Minibinder designs against a bacterial DUF4255 domain-containing protein

A lone histidine, set on a strand among mostly hydrophobic neighbors, marked the binding site on this bacterial DUF4255 domain-containing protein. The binder was a three-helix miniprotein of 82 residues. All structures and binding changes described here came from computational predictions of each variant's interface, and none was measured.

Target sequence: MIAATSRTLAELLSRELAQISQEDISFEHPRIRRSYRPGLNLYCYHVQEVELHQADSCRWFNLTFLVSVIDHTRLGEQNLLSNVFVMLSQYEQLPDTFLDCTLQGYGAVQIRVCTQAPTESSLLWTVLCAPLQSALHVTLTVPYYLPQQVTLVP

Starting binder: SELLSLLRSLLFIFYFENPDASEEELREYYEDMVRNLRRLFREGRLPNDDGKVLSKEEFEEVLRDFRKYYEYLLEALRERNQ

This is the structural model for those sequences.
Amino acid sequence: MIAATSRTLAELLSRELAQISQEDISFEHPRIRRSYRPGLNLYCYHVQEVELHQADSCRWFNLTFLVSVIDHTRLGEQNLLSNVFVMLSQYEQLPDTFLDCTLQGYGAVQIRVCTQAPTESSLLWTVLCAPLQSALHVTLTVPYYLPQQVTLVP
Amino acid sequence: SELLSLLRSLLFIFYFENPDASEEELREYYEDMVRNLRRLFREGRLPNDDGKVLSKEEFEEVLRDFRKYYEYLLEALRERNQ
């Protein structure tokens, strides 16, 4: 679920942003600093099950990613952040061509850039013990079969 | 509470992304999170949902509920390993 969604988001970003390839995208804890070349870091920090009136063979989850932007300069970071924001804002659903194969065939995978994240930013950075970074909150709604005896919120 | 929701998500994500994790690894991850929370609480850096510094009573409730969730995931991990 989470790894497949991370690969999907990386596929979208690397294909739609001309200056970012797959090797420029990392999946590290935000406390870990990347190289100084332009790049993106994708970190899933929130999971919430959602009720969708679709096939009962799978369950649906909102996965929220912190998409951090890294560049040599602060102006470069703001430019890359703006490009990521504008590109992601053009999508409400992801075409199958971006989806990891394990996410296909269950219904529409939705994506949105969150203006109101599930965790307030100052709290998030405090709990993660990470410095404030140029970042966006991106939520994907994805299908998965989760074992029935495990719930996200009891 | 927003804090508890975040803590549950982070612990669940660790559990899910590490299918080969041992009970000791889950415990160590949970205990590290609790140690960090206690430090942040002592420093007055943990807010409640109103944005004010958590009271001692509020903090202990968060820890109690977070421990309940850890114990829930521990049982799930034991079943997964059988």

At the start, the binder's first helix lay across the target strand bearing H46, reaching from the target helix at L123–L128 to the target's N-terminus. The binder's second helix met target T126 and V127, and its third met the target's C-terminal tail, V150–P154. Each design was made from the baseline, the best design up to that point, and compared with it.

1. After E17Y and E79D, the binder was predicted to bind far more loosely. On binder helix 1, E17 had rested against target I2, and the tyrosine touched both I2 and A3. Position 79, on helix 3, had no steady contact either way. A bulky ring or the loss of charge may have suited the target's N-terminus poorly, but neither substitution was tested alone.

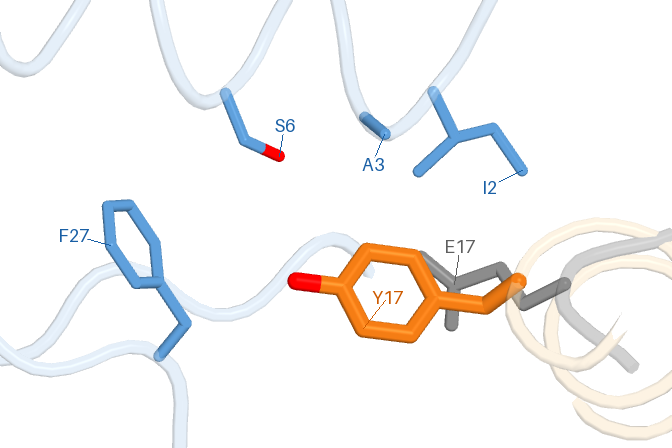
E17Y near target I2 and A3, with the old side chain in gray, the new one in orange and target residues in blue. Only one of the repeated predictions is pictured each time, with dashes for its possible hydrogen bonds; the text counts only contacts that most of the models share.

2. The F16E variant was predicted to bind about as tightly as the baseline and was not kept. The ring of F16, on helix 1, had contacted target M1, I2 and Y144, whereas glutamate reached only I2. This hydrophobic patch apparently contributed less than its contacts suggested.

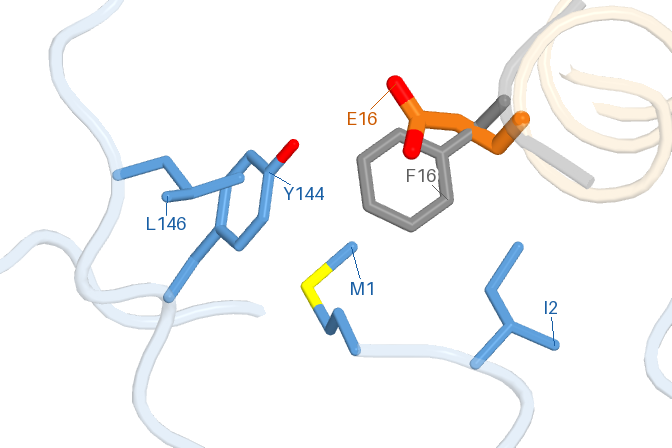
F16E beside target M1, I2 and Y144.

3. For E2L with L10K, predicted binding was sharply down. At the start of helix 1, leucine could not keep E2's hydrogen bond to the target E120 backbone. L10 had nestled against target Y45 and L128, while lysine only grazed V127. Binder N36 also lost its hydrogen bond to the target V127 backbone. Placing a charge in a hydrophobic spot was the likelier cause, though the substitutions were not separated.

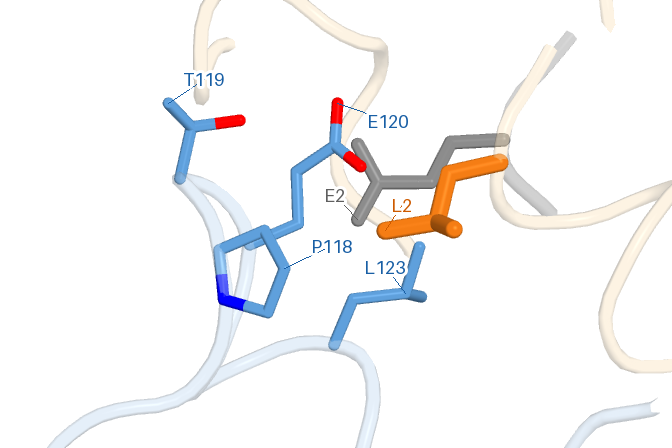
E2L beside target T119, E120 and L123.

4. After L3A, the binder was expected to bind more loosely. Alanine still touched target L123 from helix 1, as leucine had, but other contacts lapsed, including binder E2 against target E120 and the bond from binder N36 to target V127. The larger leucine may have helped seat the binder against the target helix.

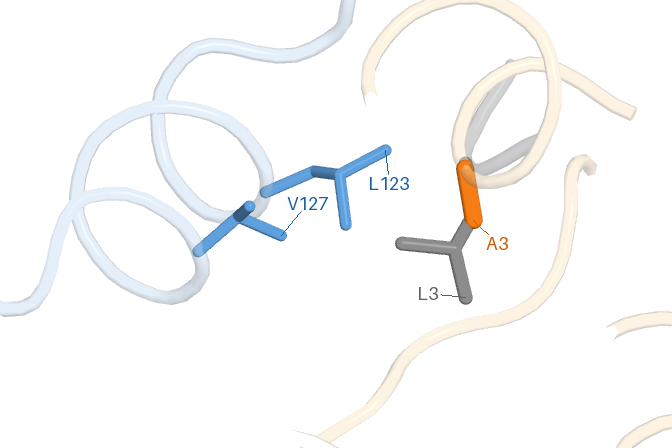
L3A beside target L123 and V127.

5. The variant carrying P47A and Y72W was modelled as binding about as tightly as the baseline, which stayed in place. P47, in a binder loop, had touched target L123, and alanine made no steady contact. On helix 3, Y72 had lain against target V150 and T151 and hydrogen-bonded to the T151 backbone. Tryptophan lost that bond and shifted to T151 and V153. Neither original residue seemed essential, although opposing effects could have cancelled.

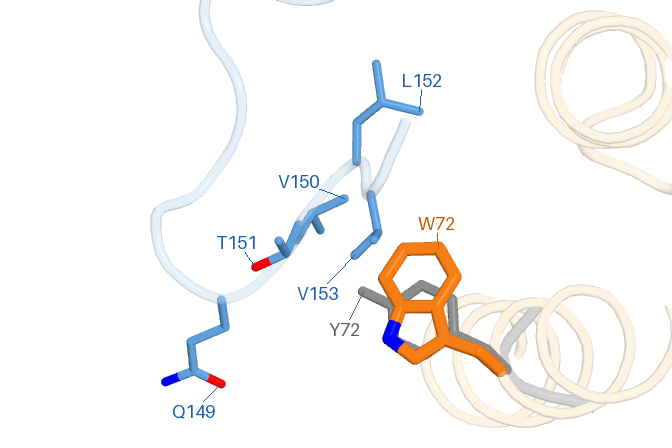
Y72W beside the target segment Q149–V153.

6. With S9P and Y72F, predicted binding was down. In helix 1, S9 had contacted target H46 and hydrogen-bonded to the V47 backbone. Proline kept only the H46 contact, and binder S5 lost its bond to that histidine. Phenylalanine stayed against target V150 and T151 but lacked tyrosine's hydrogen bond. Proline cannot donate a hydrogen bond and tends to distort helices, making it a plausible but unproven cause.

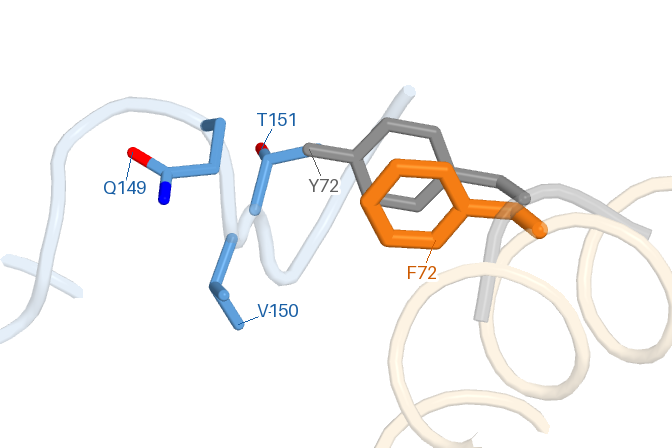
Y72F beside target Q149, V150 and T151.

7. After S9T and A76Q, the binder was predicted to bind much more loosely. Threonine stayed against target H46 but, despite its hydroxyl, lost the bond to V47. The hydrogen bonds from binder S5 and N36 also disappeared. On helix 3, A76 had just brushed target V150, and glutamine found no steady partner. Threonine's branched side chain may have fitted badly against the strand, though its effect was not isolated.

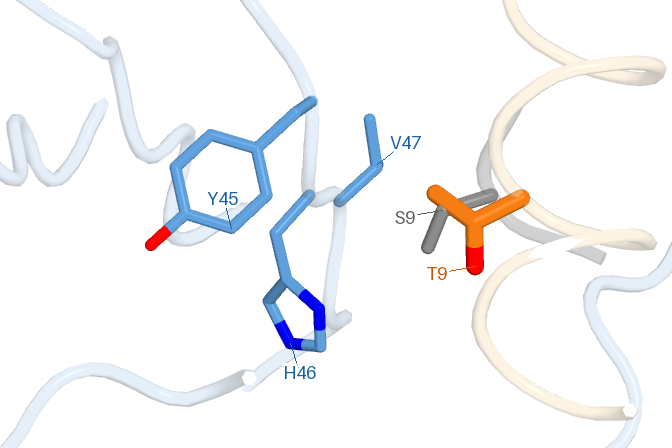
S9T beside target Y45, H46 and V47.

8. The L3A and E79A variant was expected to bind less tightly than the baseline. Position 3 still touched target L123 and position 79 still had no steady contact, while binder E2 no longer rested against target E120 and L123. Since L3A alone had given a similar result, removing the charge at 79 evidently offered no rescue.

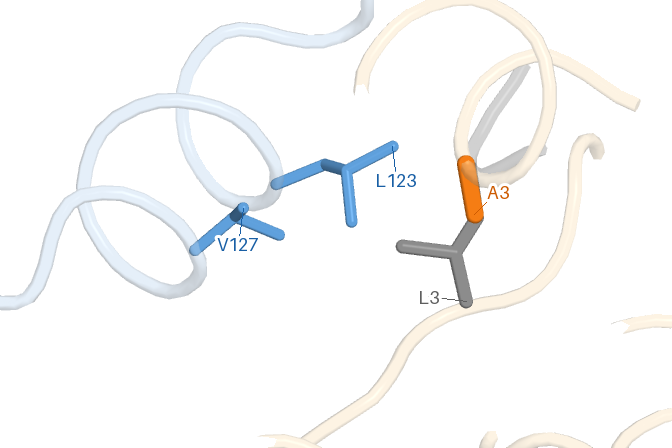
L3A with target L123 and V127.

9. For L3M with S9M, computed binding was down. M3 kept the contact with target L123. M9 lay against target H46 and V47 but lacked serine's hydrogen bond, and binder S5 lost its bond to H46. New contacts, including a salt bridge from binder D32 to target R31, did not make up the difference. Either methionine could have been responsible.

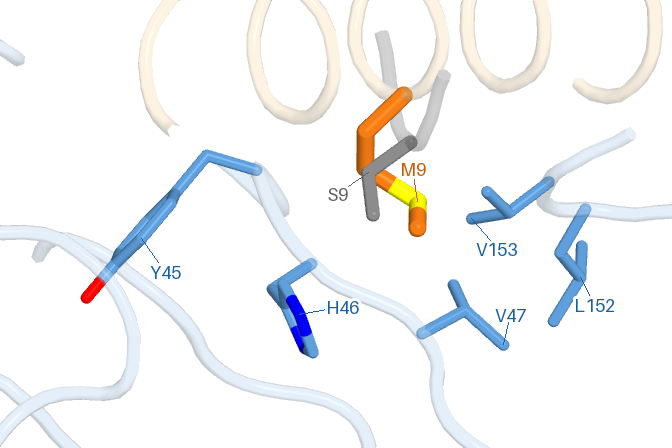
S9M beside target Y45, H46 and V47.

10. After E2N and L40Q, the binder was predicted to bind much as before, and neither substitution was kept. Asparagine gave up E2's bond to target E120 and only skimmed T119 and L123. On helix 2, glutamine touched target T126 as leucine had. Both positions appeared tolerant, which pointed further toward L10K as the trouble in design 3.

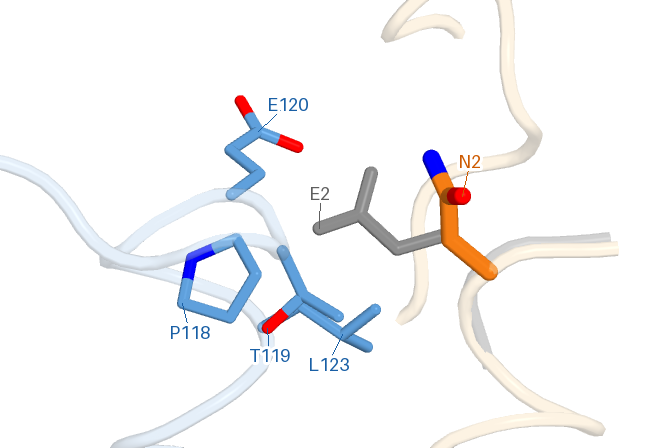
E2N beside target T119, E120 and L123.

11. The variant with L3Y and F16W was modelled as binding less tightly than the baseline. Tyrosine retained the contact with target L123, but neighboring binder E2 lost its hold on target T119 and E120. Tryptophan kept target I2 and Y144 and lost M1. Position 3 had been sensitive and position 16 tolerant, which suggested L3Y as the cause, although crowding by tryptophan remained possible.

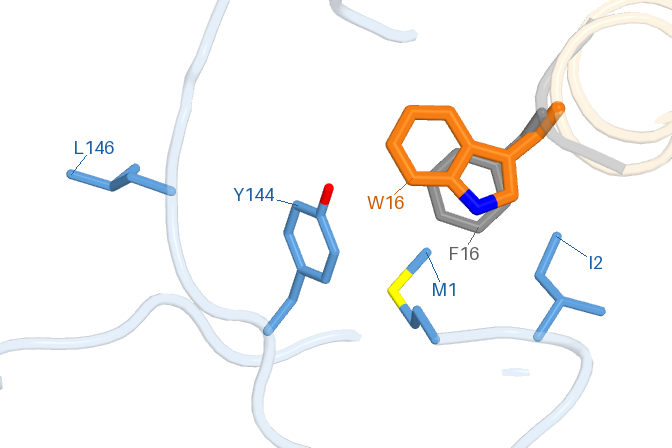
F16W beside target M1, I2 and Y144.

12. With R8W and F12Y, both on helix 1, predicted binding fell. R8 had only grazed target V153, whereas tryptophan settled against L152. Tyrosine kept F12's contacts with target V47, V150 and L152. However, binder Y69 lost target L152, and binder F16 lost target M1 and I2. The tryptophan may have displaced Y69, or the added hydroxyl may have suited its hydrophobic surroundings poorly.

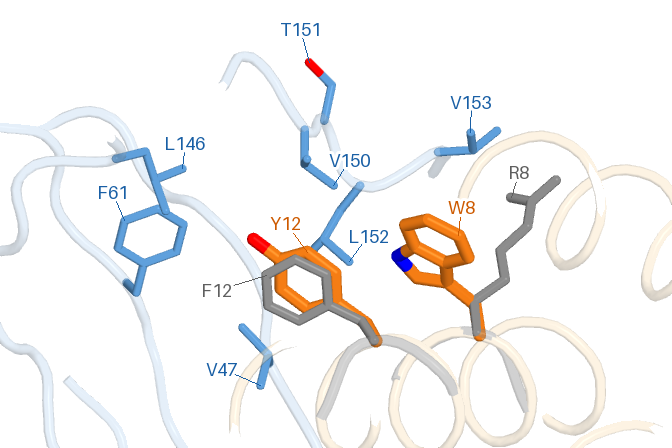
F12Y and R8W near target V47, V150, L152 and V153.

13. After L3V and E79Q, the binder was expected to bind more loosely. Valine touched target L123 as leucine had, and position 79 again had no steady partner, so the contacts did not explain the loss. Valine's shorter reach or weaker preference for helices may have mattered.

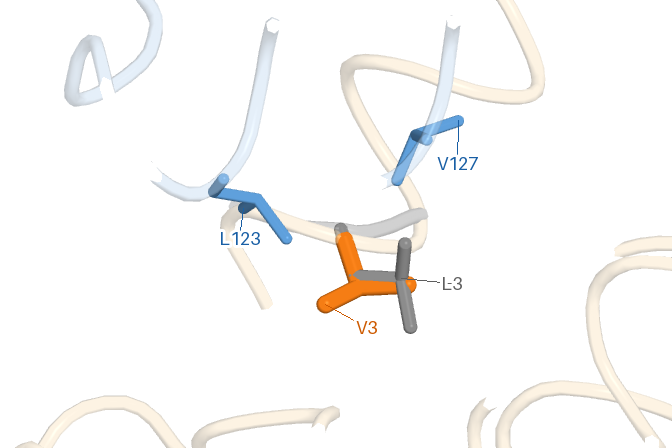
L3V beside target L123 and V127.

14. The Y72Q variant was predicted to bind more tightly and became the baseline. Glutamine gave up tyrosine's contacts with target V150 and T151, including the backbone hydrogen bond, and touched L152 instead. Meanwhile binder F12 gained target V153 and P154, and binder R8 also reached P154. Replacing the ring with a slimmer polar side chain probably let the target's tail settle against helix 1, a shift not seen with tryptophan or phenylalanine.

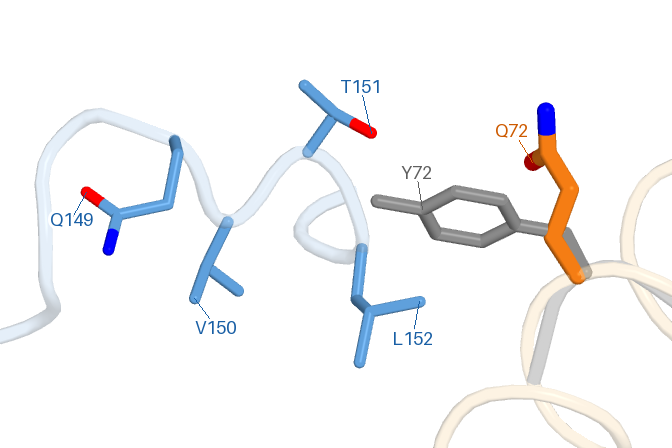
Y72Q beside target V150, T151 and L152.

15. For R8K with S9N, predicted binding was up, and both joined Y72Q in the baseline. Lysine kept arginine's contact with target P154. Asparagine preserved serine's contact with target H46 and its bond to the V47 backbone, and also reached P154. The gain came even though binder S5 lost its bond to target H46. Asparagine may have helped by bridging strand and tail, but its share could not be separated from that of lysine.

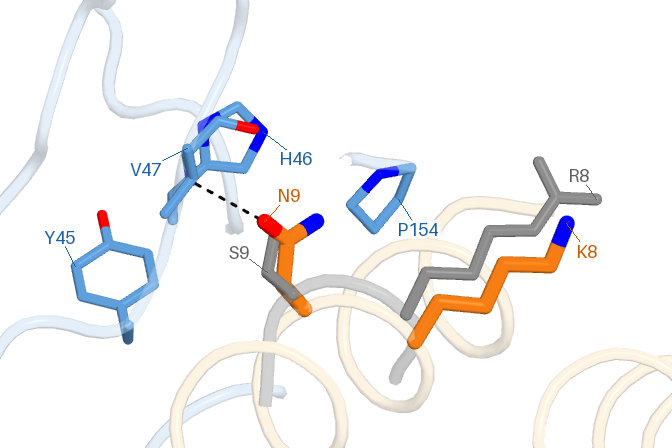
S9N and R8K near target H46, V47 and P154.

16. After L6F and N9H, the binder was predicted to bind far more loosely. On helix 1, L6 had fitted among target T119, L124 and V127, while N9 had engaged target H46, V47 and P154. The variant could not be placed reliably on the target, so its contacts were unknown. Either ring may have been too bulky for this closely fitted face.

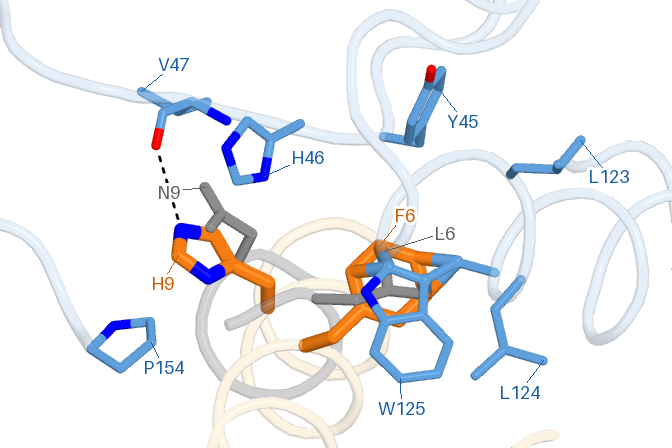
L6F and N9H with target H46, V47, L124 and P154.

17. The Q72N variant was expected to bind about as tightly as the baseline, so glutamine stayed. In this baseline Q72 made only glancing contact with target L152, and the shorter asparagine did likewise. This supported the idea that the gain at 72 came from removing the ring more than from any particular glutamine contact.

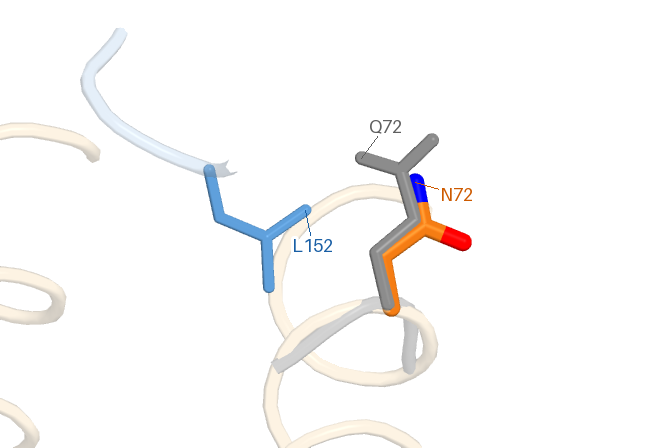
Q72N beside target L152.

The best design overall was design 15, carrying R8K, S9N and Y72Q. It was predicted to bind far better than the starting binder, and its interface was modelled with confidence.

Final binder: SELLSLLKNLLFIFYFENPDASEEELREYYEDMVRNLRRLFREGRLPNDDGKVLSKEEFEEVLRDFRKYYEQLLEALRERNQ

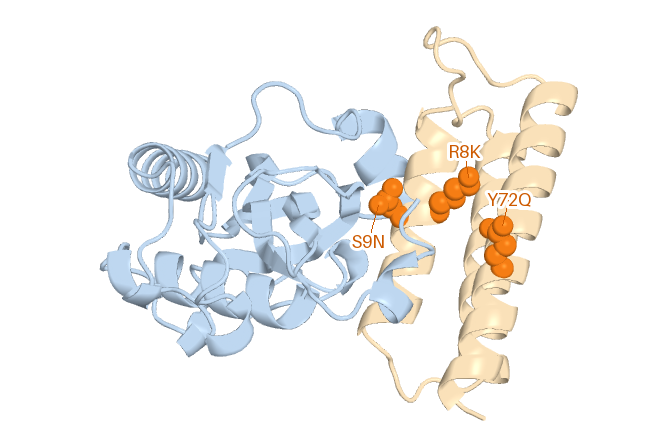
The final complex, with the target in pale blue, the binder in pale orange and the side chains changed by R8K, S9N and Y72Q as orange spheres.

The predictions favored a binder whose first helix carried the interface on a hydrophobic face. Binder L6 and L10 covered target L124, V127, L128 and Y45, binder I13 lay on the target strand, and binder F12 sat between target V47 and the tail. Within that face, position 9 was best filled by a small polar side chain able to hydrogen-bond to the target V47 backbone, with asparagine beside K8 the best pairing tried. At binder position 72, a modest amide was favored over an aromatic ring. Leucine was preferred at binder position 3, although it made no steady target contact in the final model, while positions 2, 16, 40 and 47 each tolerated at least one change.

The predictions disfavored replacing binder L3, and disfavored designs with proline, threonine, methionine or histidine at 9, lysine at 10, or new or larger aromatic side chains along helix 1. Apart from L3A, these cautions came from paired substitutions, so they were less certain for any single position.